Client: My target is a helix-hairpin-helix domain-containing protein from Paraglaciecola: MMNKYTVAFLFSLSSLLFLPSFLHAAPVKNEASQVKTVKVNINTAHLEELILLPGIGAKKAQSIIEYRTKNGKFKSLNELTEVKGIGSKMLQKLEGRIKLN

My starting binder is a nanobody: QVQLQESGGGLVQAGGSLRLSCAASGSTSPIYAAGWYRQAPGKQRELVAAIVDESTIIYANSVKGRFTISRDNAANTVYLQMNSLKPEDTAVYYCNVIYLTPGGGFLIYWGQGTQVTVSS

Predicted structure:
């Protein structure tokens, strides 16, 4: 989902209604693609997505991947506390930023 | 609205260097995270490097020791210094930048891509 979402980027010149002399206008700056607010899917996220989570560095992100590889997809957010280094306080910081599906 | 301007791509001989820049404008929030990805013809897009918050950095194994991601928060710009370039580094390079939202999610913006071609 996250990797497949691209807002149509080509808006940089979209619907510009200029007089016929627009060739003398300043260049229009390119606009970047915009994606809606997203959460990290704990069951499908890659390492580079998992490290976005506060308190989740490379080691904990790898531990999340190892856990779900060995034990199957997380069935609840609370199951994250089964991952080494992730306790209830850290889970609270992650709520609002993660999803299962 | 956020706008990304990528620059620094081009043609370079093997063993050479390039520095990619990705400048973000139009946001009142600081960049939370950023990354560089690349896609060669006929291949899937792959992570090259990512930087999160103040200190978390990851690299693809194929570029470790040769590429360095960095950022200048005052300039809202993310860089990729690419040294010891190889023909297999030839690809379109895309930056992204990521912002935190008050609701707890993330906003992600992608650049248009810049071509890097490494000749033998």
């Amino acid at each position: 989902m996250m990797n497949k979402y691209t807002v149509a980027f080509l808006f940089s010149l979209s619907s510009l209604l200029f007089l016929p002399s627009f060739l003398h206008a300043a260049p229009v700056k390119n606009e970047a693609s915009q994606v809606k607010t997203v959460k990290v899917n704990i069951n499908t996220a890659h390492l580079e997505e998992l490290i976005l989570l506060p308190g989740i560095g490379a080691k904990k992100a790898q531990s999340i991947i190892e856990y779900r590889t060995k034990n199957g997809k997380f069935k609840s957010l609370n199951e994250l506390t089964e991952v080494k280094g992730i306790g209830s306080k850290m889970l609270q910081k992650l709520e609002g930023r993660i999803k299962l599906n | 609205q956020v706008q990304l301007q990528e620059s620094g791509g081009g043609l370079v001989q093997a063993g050479g260097s390039l520095r990619l820049s990705c400048a973000a404008s139009g946001s009142t929030s600081p960049i939370y995270a950023a990354g560089w990805y690349r896609q060669a013809p006929g291949k899937q897009r792959e992570l090259v490097a990512a930087i999160v918050d103040e200190s978390t950095i990851i690299y693809a194994n194929s570029v470790k020791g040769r590429f360095t991601i960095s950022r200048d928060n005052a300039a809202n710009t993310v860089y990729l210094q690419m040294n010891s370039l190889k023909p297999e580094d030839t690809a379109v390079y895309y930056c992204n930048v990521i912002y935190l939202t008050p609701g707890g999610g993330f906003l992600i913006y992608w650049g248009q891509g810049t071509q890097v071609t490494v000749s033998s």

How does it sit?

Consultant: The structures and outcomes here are all computed, so experiments might show something different. Numbering is sequential along each chain and follows no antibody scheme.

The binder's F106, in CDR3, lies against target V40, L52, L53 and R97, while its backbone hydrogen-bonds to that of target V38. Binder Y32, V52 and I98 also gather around target L52, and CDR2 covers the helical target residues L47, E48 and I51. Each trial alters the working design, meaning the best so far.

Client: Trial 1 makes G105R and F106Y in CDR3. G105 grazes target T37, V38, G96 and R97, and F106 occupies that largely hydrophobic patch. Gain or loss?

Consultant: A predicted loss, with no reliable pose. Extra bulk or polarity may be unwelcome, but neither swap can be singled out.

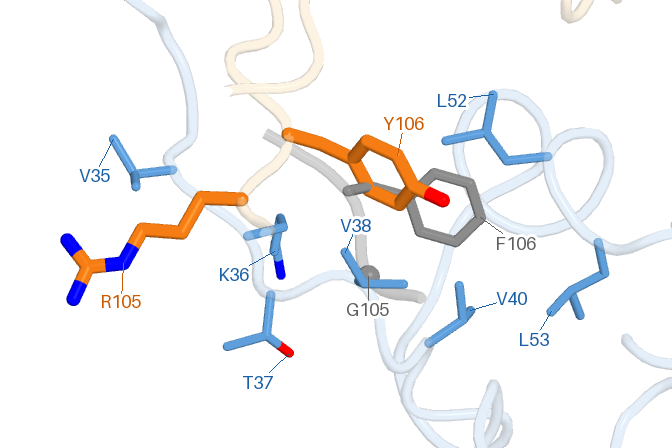
G105R and F106Y, with old side chains gray, new ones orange, and target residues, including V38, V40 and L52, blue. Here and below, any dashes link polar atoms that lie close in one sampled model; the text counts only contacts that most of the models share.

Client: Trial 2 pairs F106E, at the same patch, with I108Y, where the CDR3 isoleucine touches target V38. True or false: the binder no longer binds as well.

Consultant: True, predicted binding is far weaker, and the pose is uncertain. Burying a charge among hydrophobic residues is plausibly costly, though I108Y may contribute.

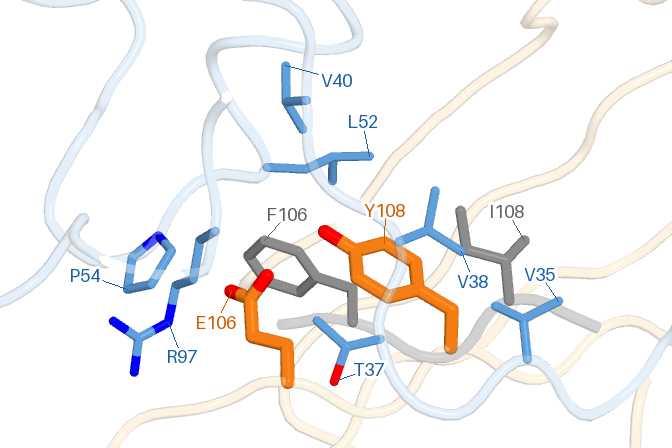
F106E and I108Y near target V38, V40, L52 and R97.

Client: Trial 3 is I98V, trimming a CDR3 residue that rests on target L52. What happens to predicted affinity?

Consultant: It holds steady. Valine still reaches L52, so the extra carbon seems dispensable. A tie leaves the working design unchanged.

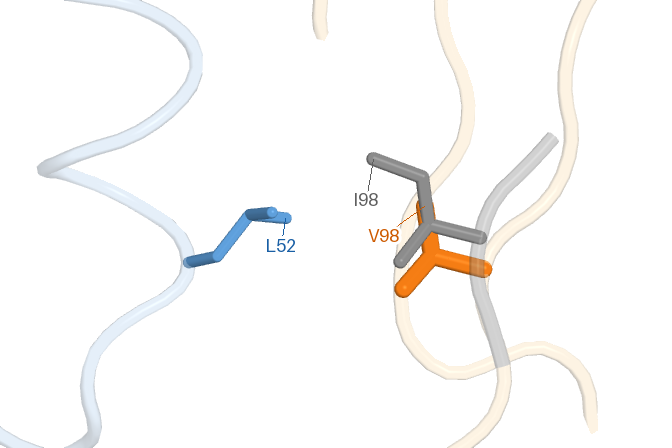
I98V beside target L52.

Client: Trial 4 is Y32I in CDR1. The tyrosine leans on target L52 and hydrogen-bonds to its backbone. Would this strengthen the grip?

Consultant: No, the modelled grip weakens. No dependable pose emerges, but isoleucine, branched close to the backbone, may fit poorly here.

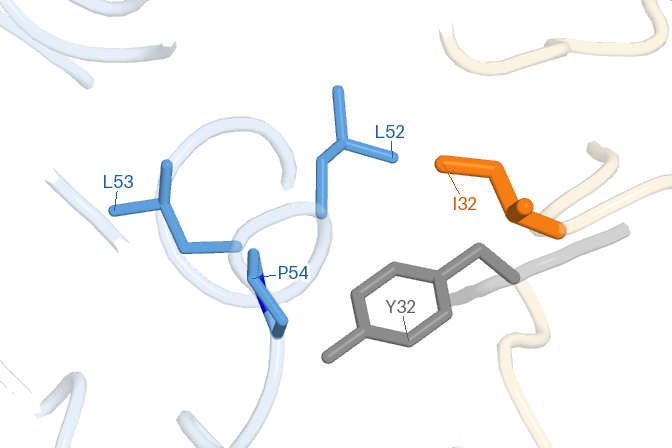
Y32I with target L52, L53 and P54.

Client: Trial 5 combines Y32L at that position with A33G, whose alanine just brushes target L52. I need to at least match the working design. Does this?

Consultant: Yes, it is predicted to match, though it isn't adopted. Leucine touches target L52 without the hydrogen bond, while binder V52, L107 and I108 lose contacts. That bond appears dispensable, at least alongside G33.

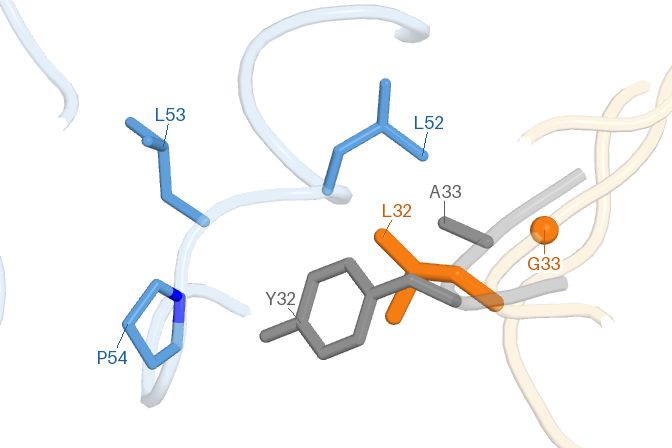
Y32L and A33G with target L52, L53 and P54.

Client: Trial 6 is V52T in CDR2, where valine meets target I51 and L52. Is that a gain or a loss?

Consultant: Neither, in the prediction, so valine stays. Threonine keeps only I51, and binder W110 loses its backbone bond to target S33. Binder T56 gains target G57 and A58, perhaps compensating.

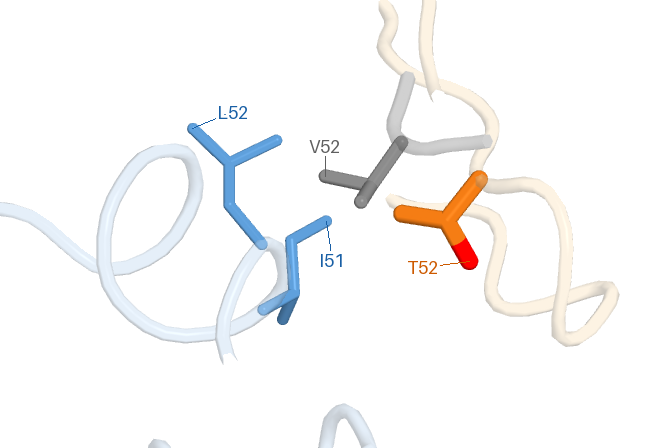
V52T beside target I51 and L52.

Client: Trial 7 is Y109L, replacing a CDR3 ring that lies on target Q34. True or false: binding suffers.

Consultant: True, it is expected to bind less well. Leucine hardly reaches Q34, and binder W110 loses its bond to target S33. A longer side chain may support this edge better.

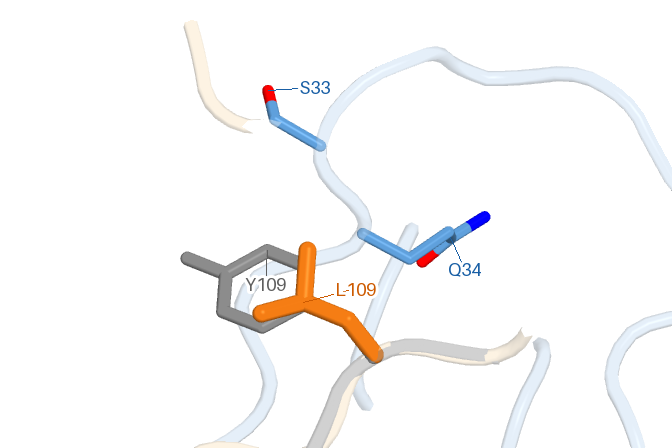
Y109L near target S33 and Q34, with the old binder overlaid on the new pose.

Client: Trial 8 is G104Y, at a CDR3 glycine that skims target G96 and R97. Describe the change in affinity.

Consultant: Predicted affinity is about the same, so glycine stays. The ring settles against both residues and binder I108 reaches target L23, but added contact evidently need not help.

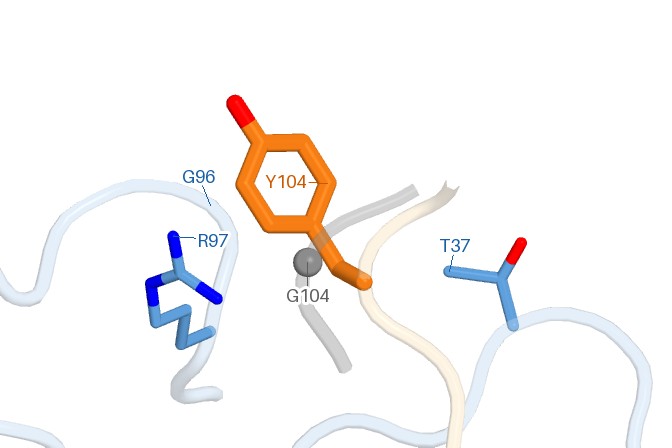
G104Y with target T37, G96 and R97.

Client: Trial 9 is L100R in CDR3, where leucine lightly touches target R97. Would the grip tighten?

Consultant: No, the predicted grip is much weaker. There is no trustworthy pose, but repulsion between the arginines is a reasonable guess.

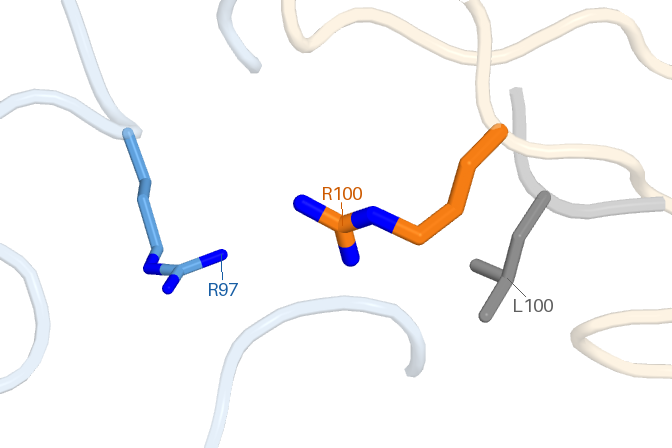
L100R beside target R97.

Client: Trial 10 is I108V, shortening the CDR3 side chain on target V38. Is it at least as good as the working design?

Consultant: Yes, it surpasses it in predicted binding, and I108V is carried forward. Valine rests on target F22 instead, and binder W110 loses its bond to target S33. These contacts don't clearly explain the gain.

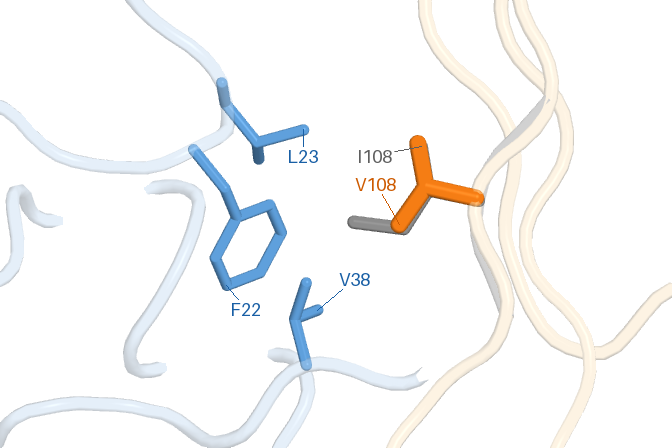
I108V near target F22, L23 and V38, with the old binder overlaid on the new pose.

Client: Trial 11 is F106I alone, replacing the ring against target V40, L52, L53 and R97. Gain or loss?

Consultant: A large predicted loss, leaving no reliable pose. Isoleucine is hydrophobic too, so the patch probably needs phenylalanine's size and flat shape.

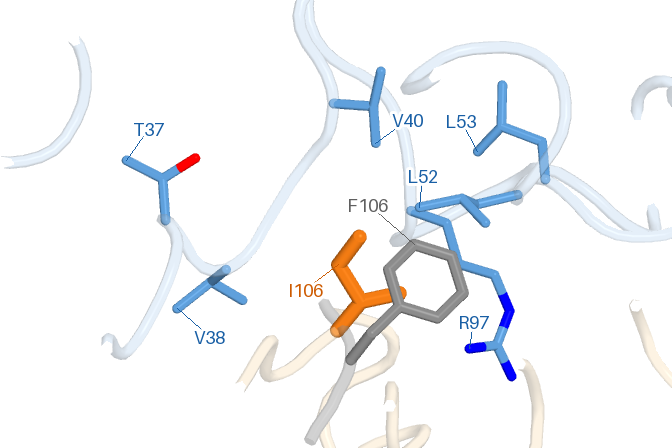
F106I among target V38, V40, L52, L53 and R97.

Client: Trial 12 is T101P in CDR3, where threonine grazes target T37 and R97. True or false: it binds less well.

Consultant: False, it is predicted to bind better, and T101P joins the working design. The pose shifts, P101's backbone hydrogen-bonds to target R97, and binder L100 reaches target P54. Binder Y37, R45 and V108 leave target L23, P27 and F22, respectively. Proline restricts the backbone and may hold the loop in a useful shape.

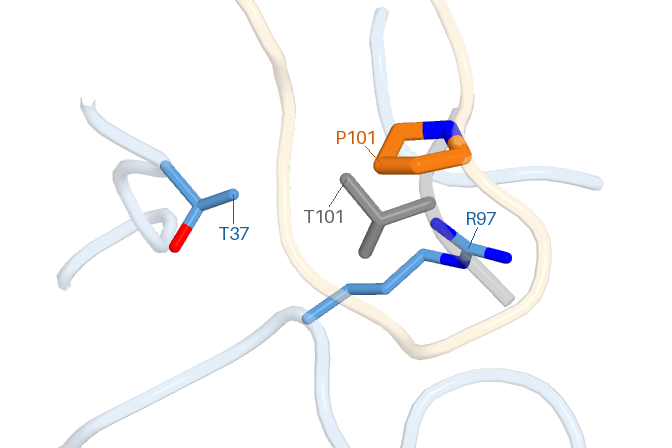
T101P with target T37 and R97.

Client: Trial 13 combines A33G in CDR1 with I58L in CDR2. The alanine brushes target L52, and the isoleucine covers target L47, E48 and I51. How does affinity respond?

Consultant: Predicted affinity rises, and both swaps are kept. The pose moves again, with leucine covering the same residues and glycine making no lasting contact. The binder may sit better on the helix, but neither swap is tested alone.

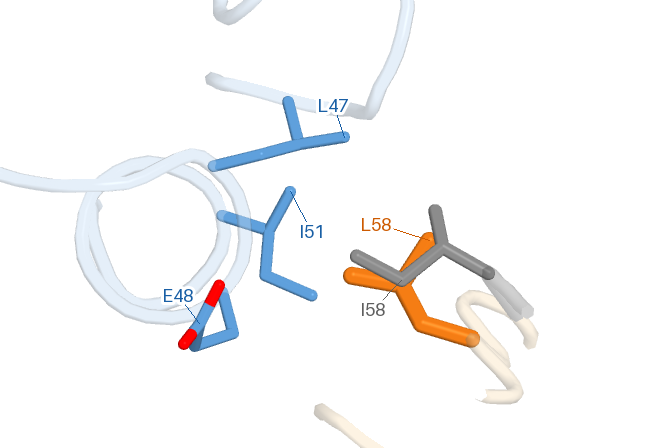
I58L against target L47, E48 and I51.

Client: Trial 14 makes P101T and F106L. The proline's backbone bonds to target R97, and the ring occupies its usual patch. Would these strengthen the grip?

Consultant: No, the computed grip weakens greatly. Both positions keep their backbone bonds, but L106 lies on target V38 and L52, giving up V40, L53 and R97. Poorer filling and a looser loop could both contribute.

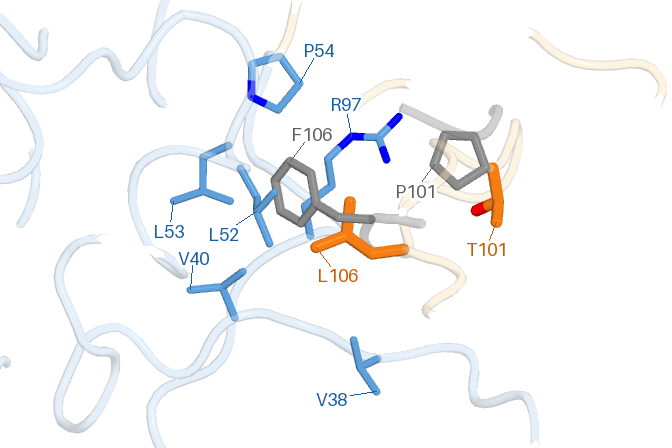
P101T and F106L with target V38, V40, L52, L53 and R97.

Client: Trial 15 replaces that ring again, pairing F106L with L107Q, whose leucine rests on target T37. Does this measure up to the working design?

Consultant: No, predicted binding falls short. In a shifted pose, L106 again meets target V38 and L52, and Q107 meets target V35. Binder G105 loses its bonds to target G96 and R97, although G104 picks up R97. The missing ring is a likely cause, but L107Q's share is unknown.

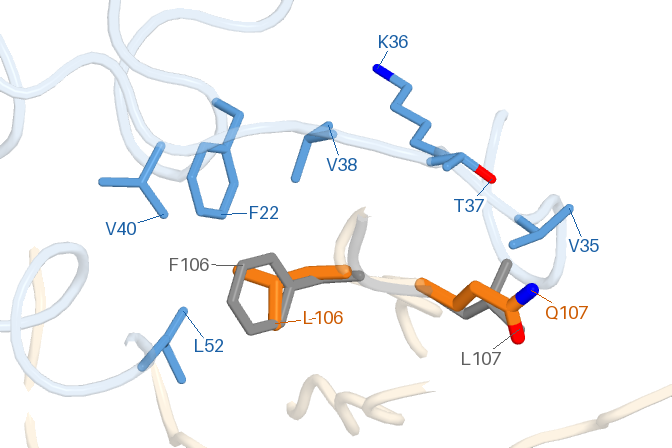
F106L and L107Q near target V35, T37, V38 and L52, with the old binder overlaid on the new pose.

Client: Trial 16 is the reversal V108I. The valine now only skims target K36 and V38. Gain or loss?

Consultant: Neither, as modelled, so valine stays. Isoleucine contacts target F22, L23 and V38 without benefit. Valine's earlier advantage may depend on the pose, which has since moved.

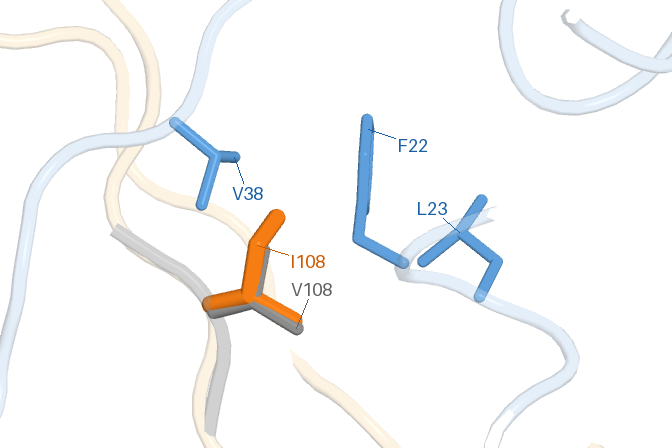
V108I near target F22, L23 and V38, with the old binder overlaid on the new pose.

Client: Trial 17 makes Y32L and L100V. Y32 touches and hydrogen-bonds to target L52, and L100 now lies on target P54 and R97. True or false: binding declines.

Consultant: True, predicted binding drops sharply. L32 touches L52 without the bond, and V100 scarcely reaches R97. Binder P101 and G105 lose their bonds to R97, and V52 leaves target L52, though Q112 gains target A32. Since Y32L with A33G is tolerated in trial 5, the shorter valine is suspect, but the background differs.

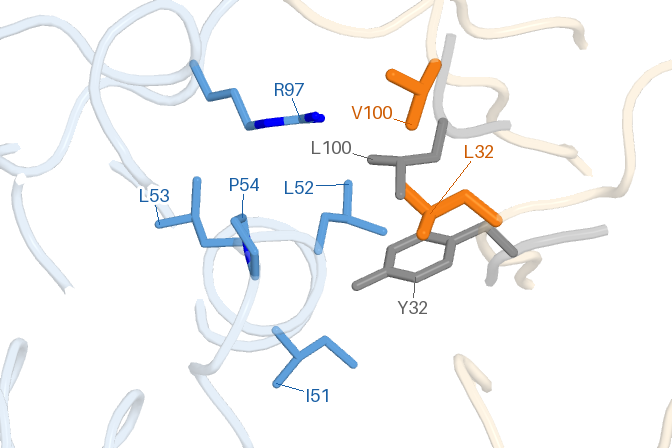
Y32L and L100V with target L52, P54 and R97.

Client: Trial 18 is G105V. This glycine's backbone now hydrogen-bonds to target G96 and R97. What does affinity do?

Consultant: Predicted affinity falls steeply. Valine lies against target T37 and K39 instead, and binder P101 also loses its bond to R97, although G104 gains one. Glycine probably permits a close approach or a bend that larger residues can't manage.

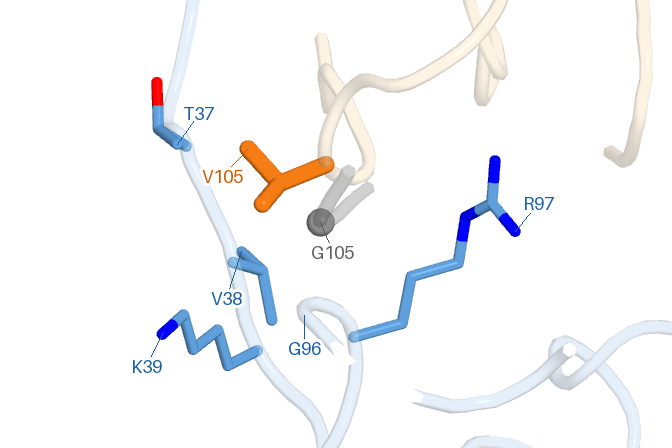
G105V with target T37, K39, G96 and R97.

Client: Trial 19 is Y109R, where the tyrosine now rests on target V35. Would it grip more strongly?

Consultant: No, predicted binding stays roughly where it was, and tyrosine remains. Arginine only grazes V35, but binder L107 takes up that contact, possibly offsetting the loss.

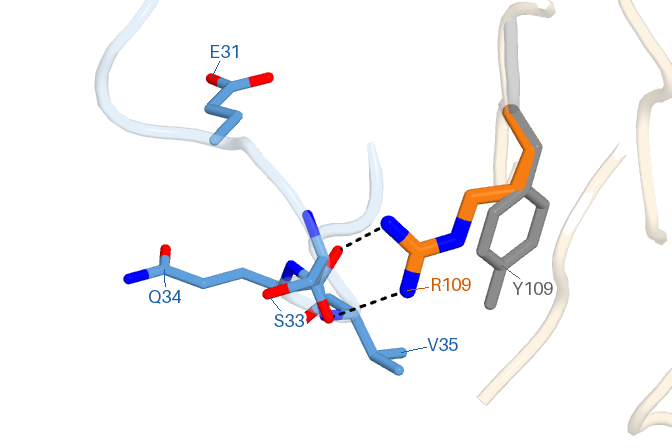
Y109R near target S33, Q34 and V35, with the old binder overlaid on the new pose.

Client: Which design is best overall?

Consultant: The working design from trial 13, carrying A33G, I58L, T101P and I108V: QVQLQESGGGLVQAGGSLRLSCAASGSTSPIYGAGWYRQAPGKQRELVAAIVDESTILYANSVKGRFTISRDNAANTVYLQMNSLKPEDTAVYYCNVIYLPPGGGFLVYWGQGTQVTVSS

It is predicted to bind far better than the start, with moderate confidence in the modelled interface.

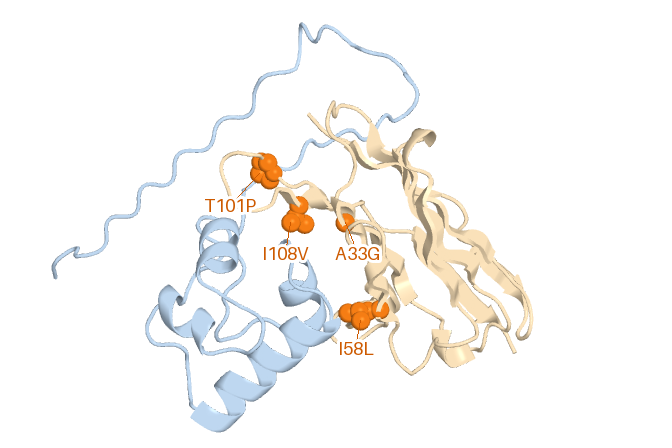
The final complex, with the target pale blue, the binder pale orange and side chains that differ from the start as orange spheres.

Client: What does this target want from a binder?

Consultant: The predictions favor hydrophobic cover around target L52, with phenylalanine at binder position 106. Every variant replacing it fares worse, though only F106I tests that alone. Binder Y32, V52 and I98 complete the cover and tolerate some substitutions. Leucine at 58, against the target helix, is favored together with glycine at 33.

They also favor a CDR3 whose backbone can hydrogen-bond to target V38, G96 and R97, with proline at 101, glycine at 105, and a leucine at 100 that reaches target P54. Valine at 108 helps in an earlier design but later ties with isoleucine, and extra contact from tyrosine at 104 brings no clear benefit.

For predicted binding, avoid losing the phenylalanine, adding a side chain at 105, placing arginine at 100 near target R97, or using isoleucine at 32 or leucine at 109.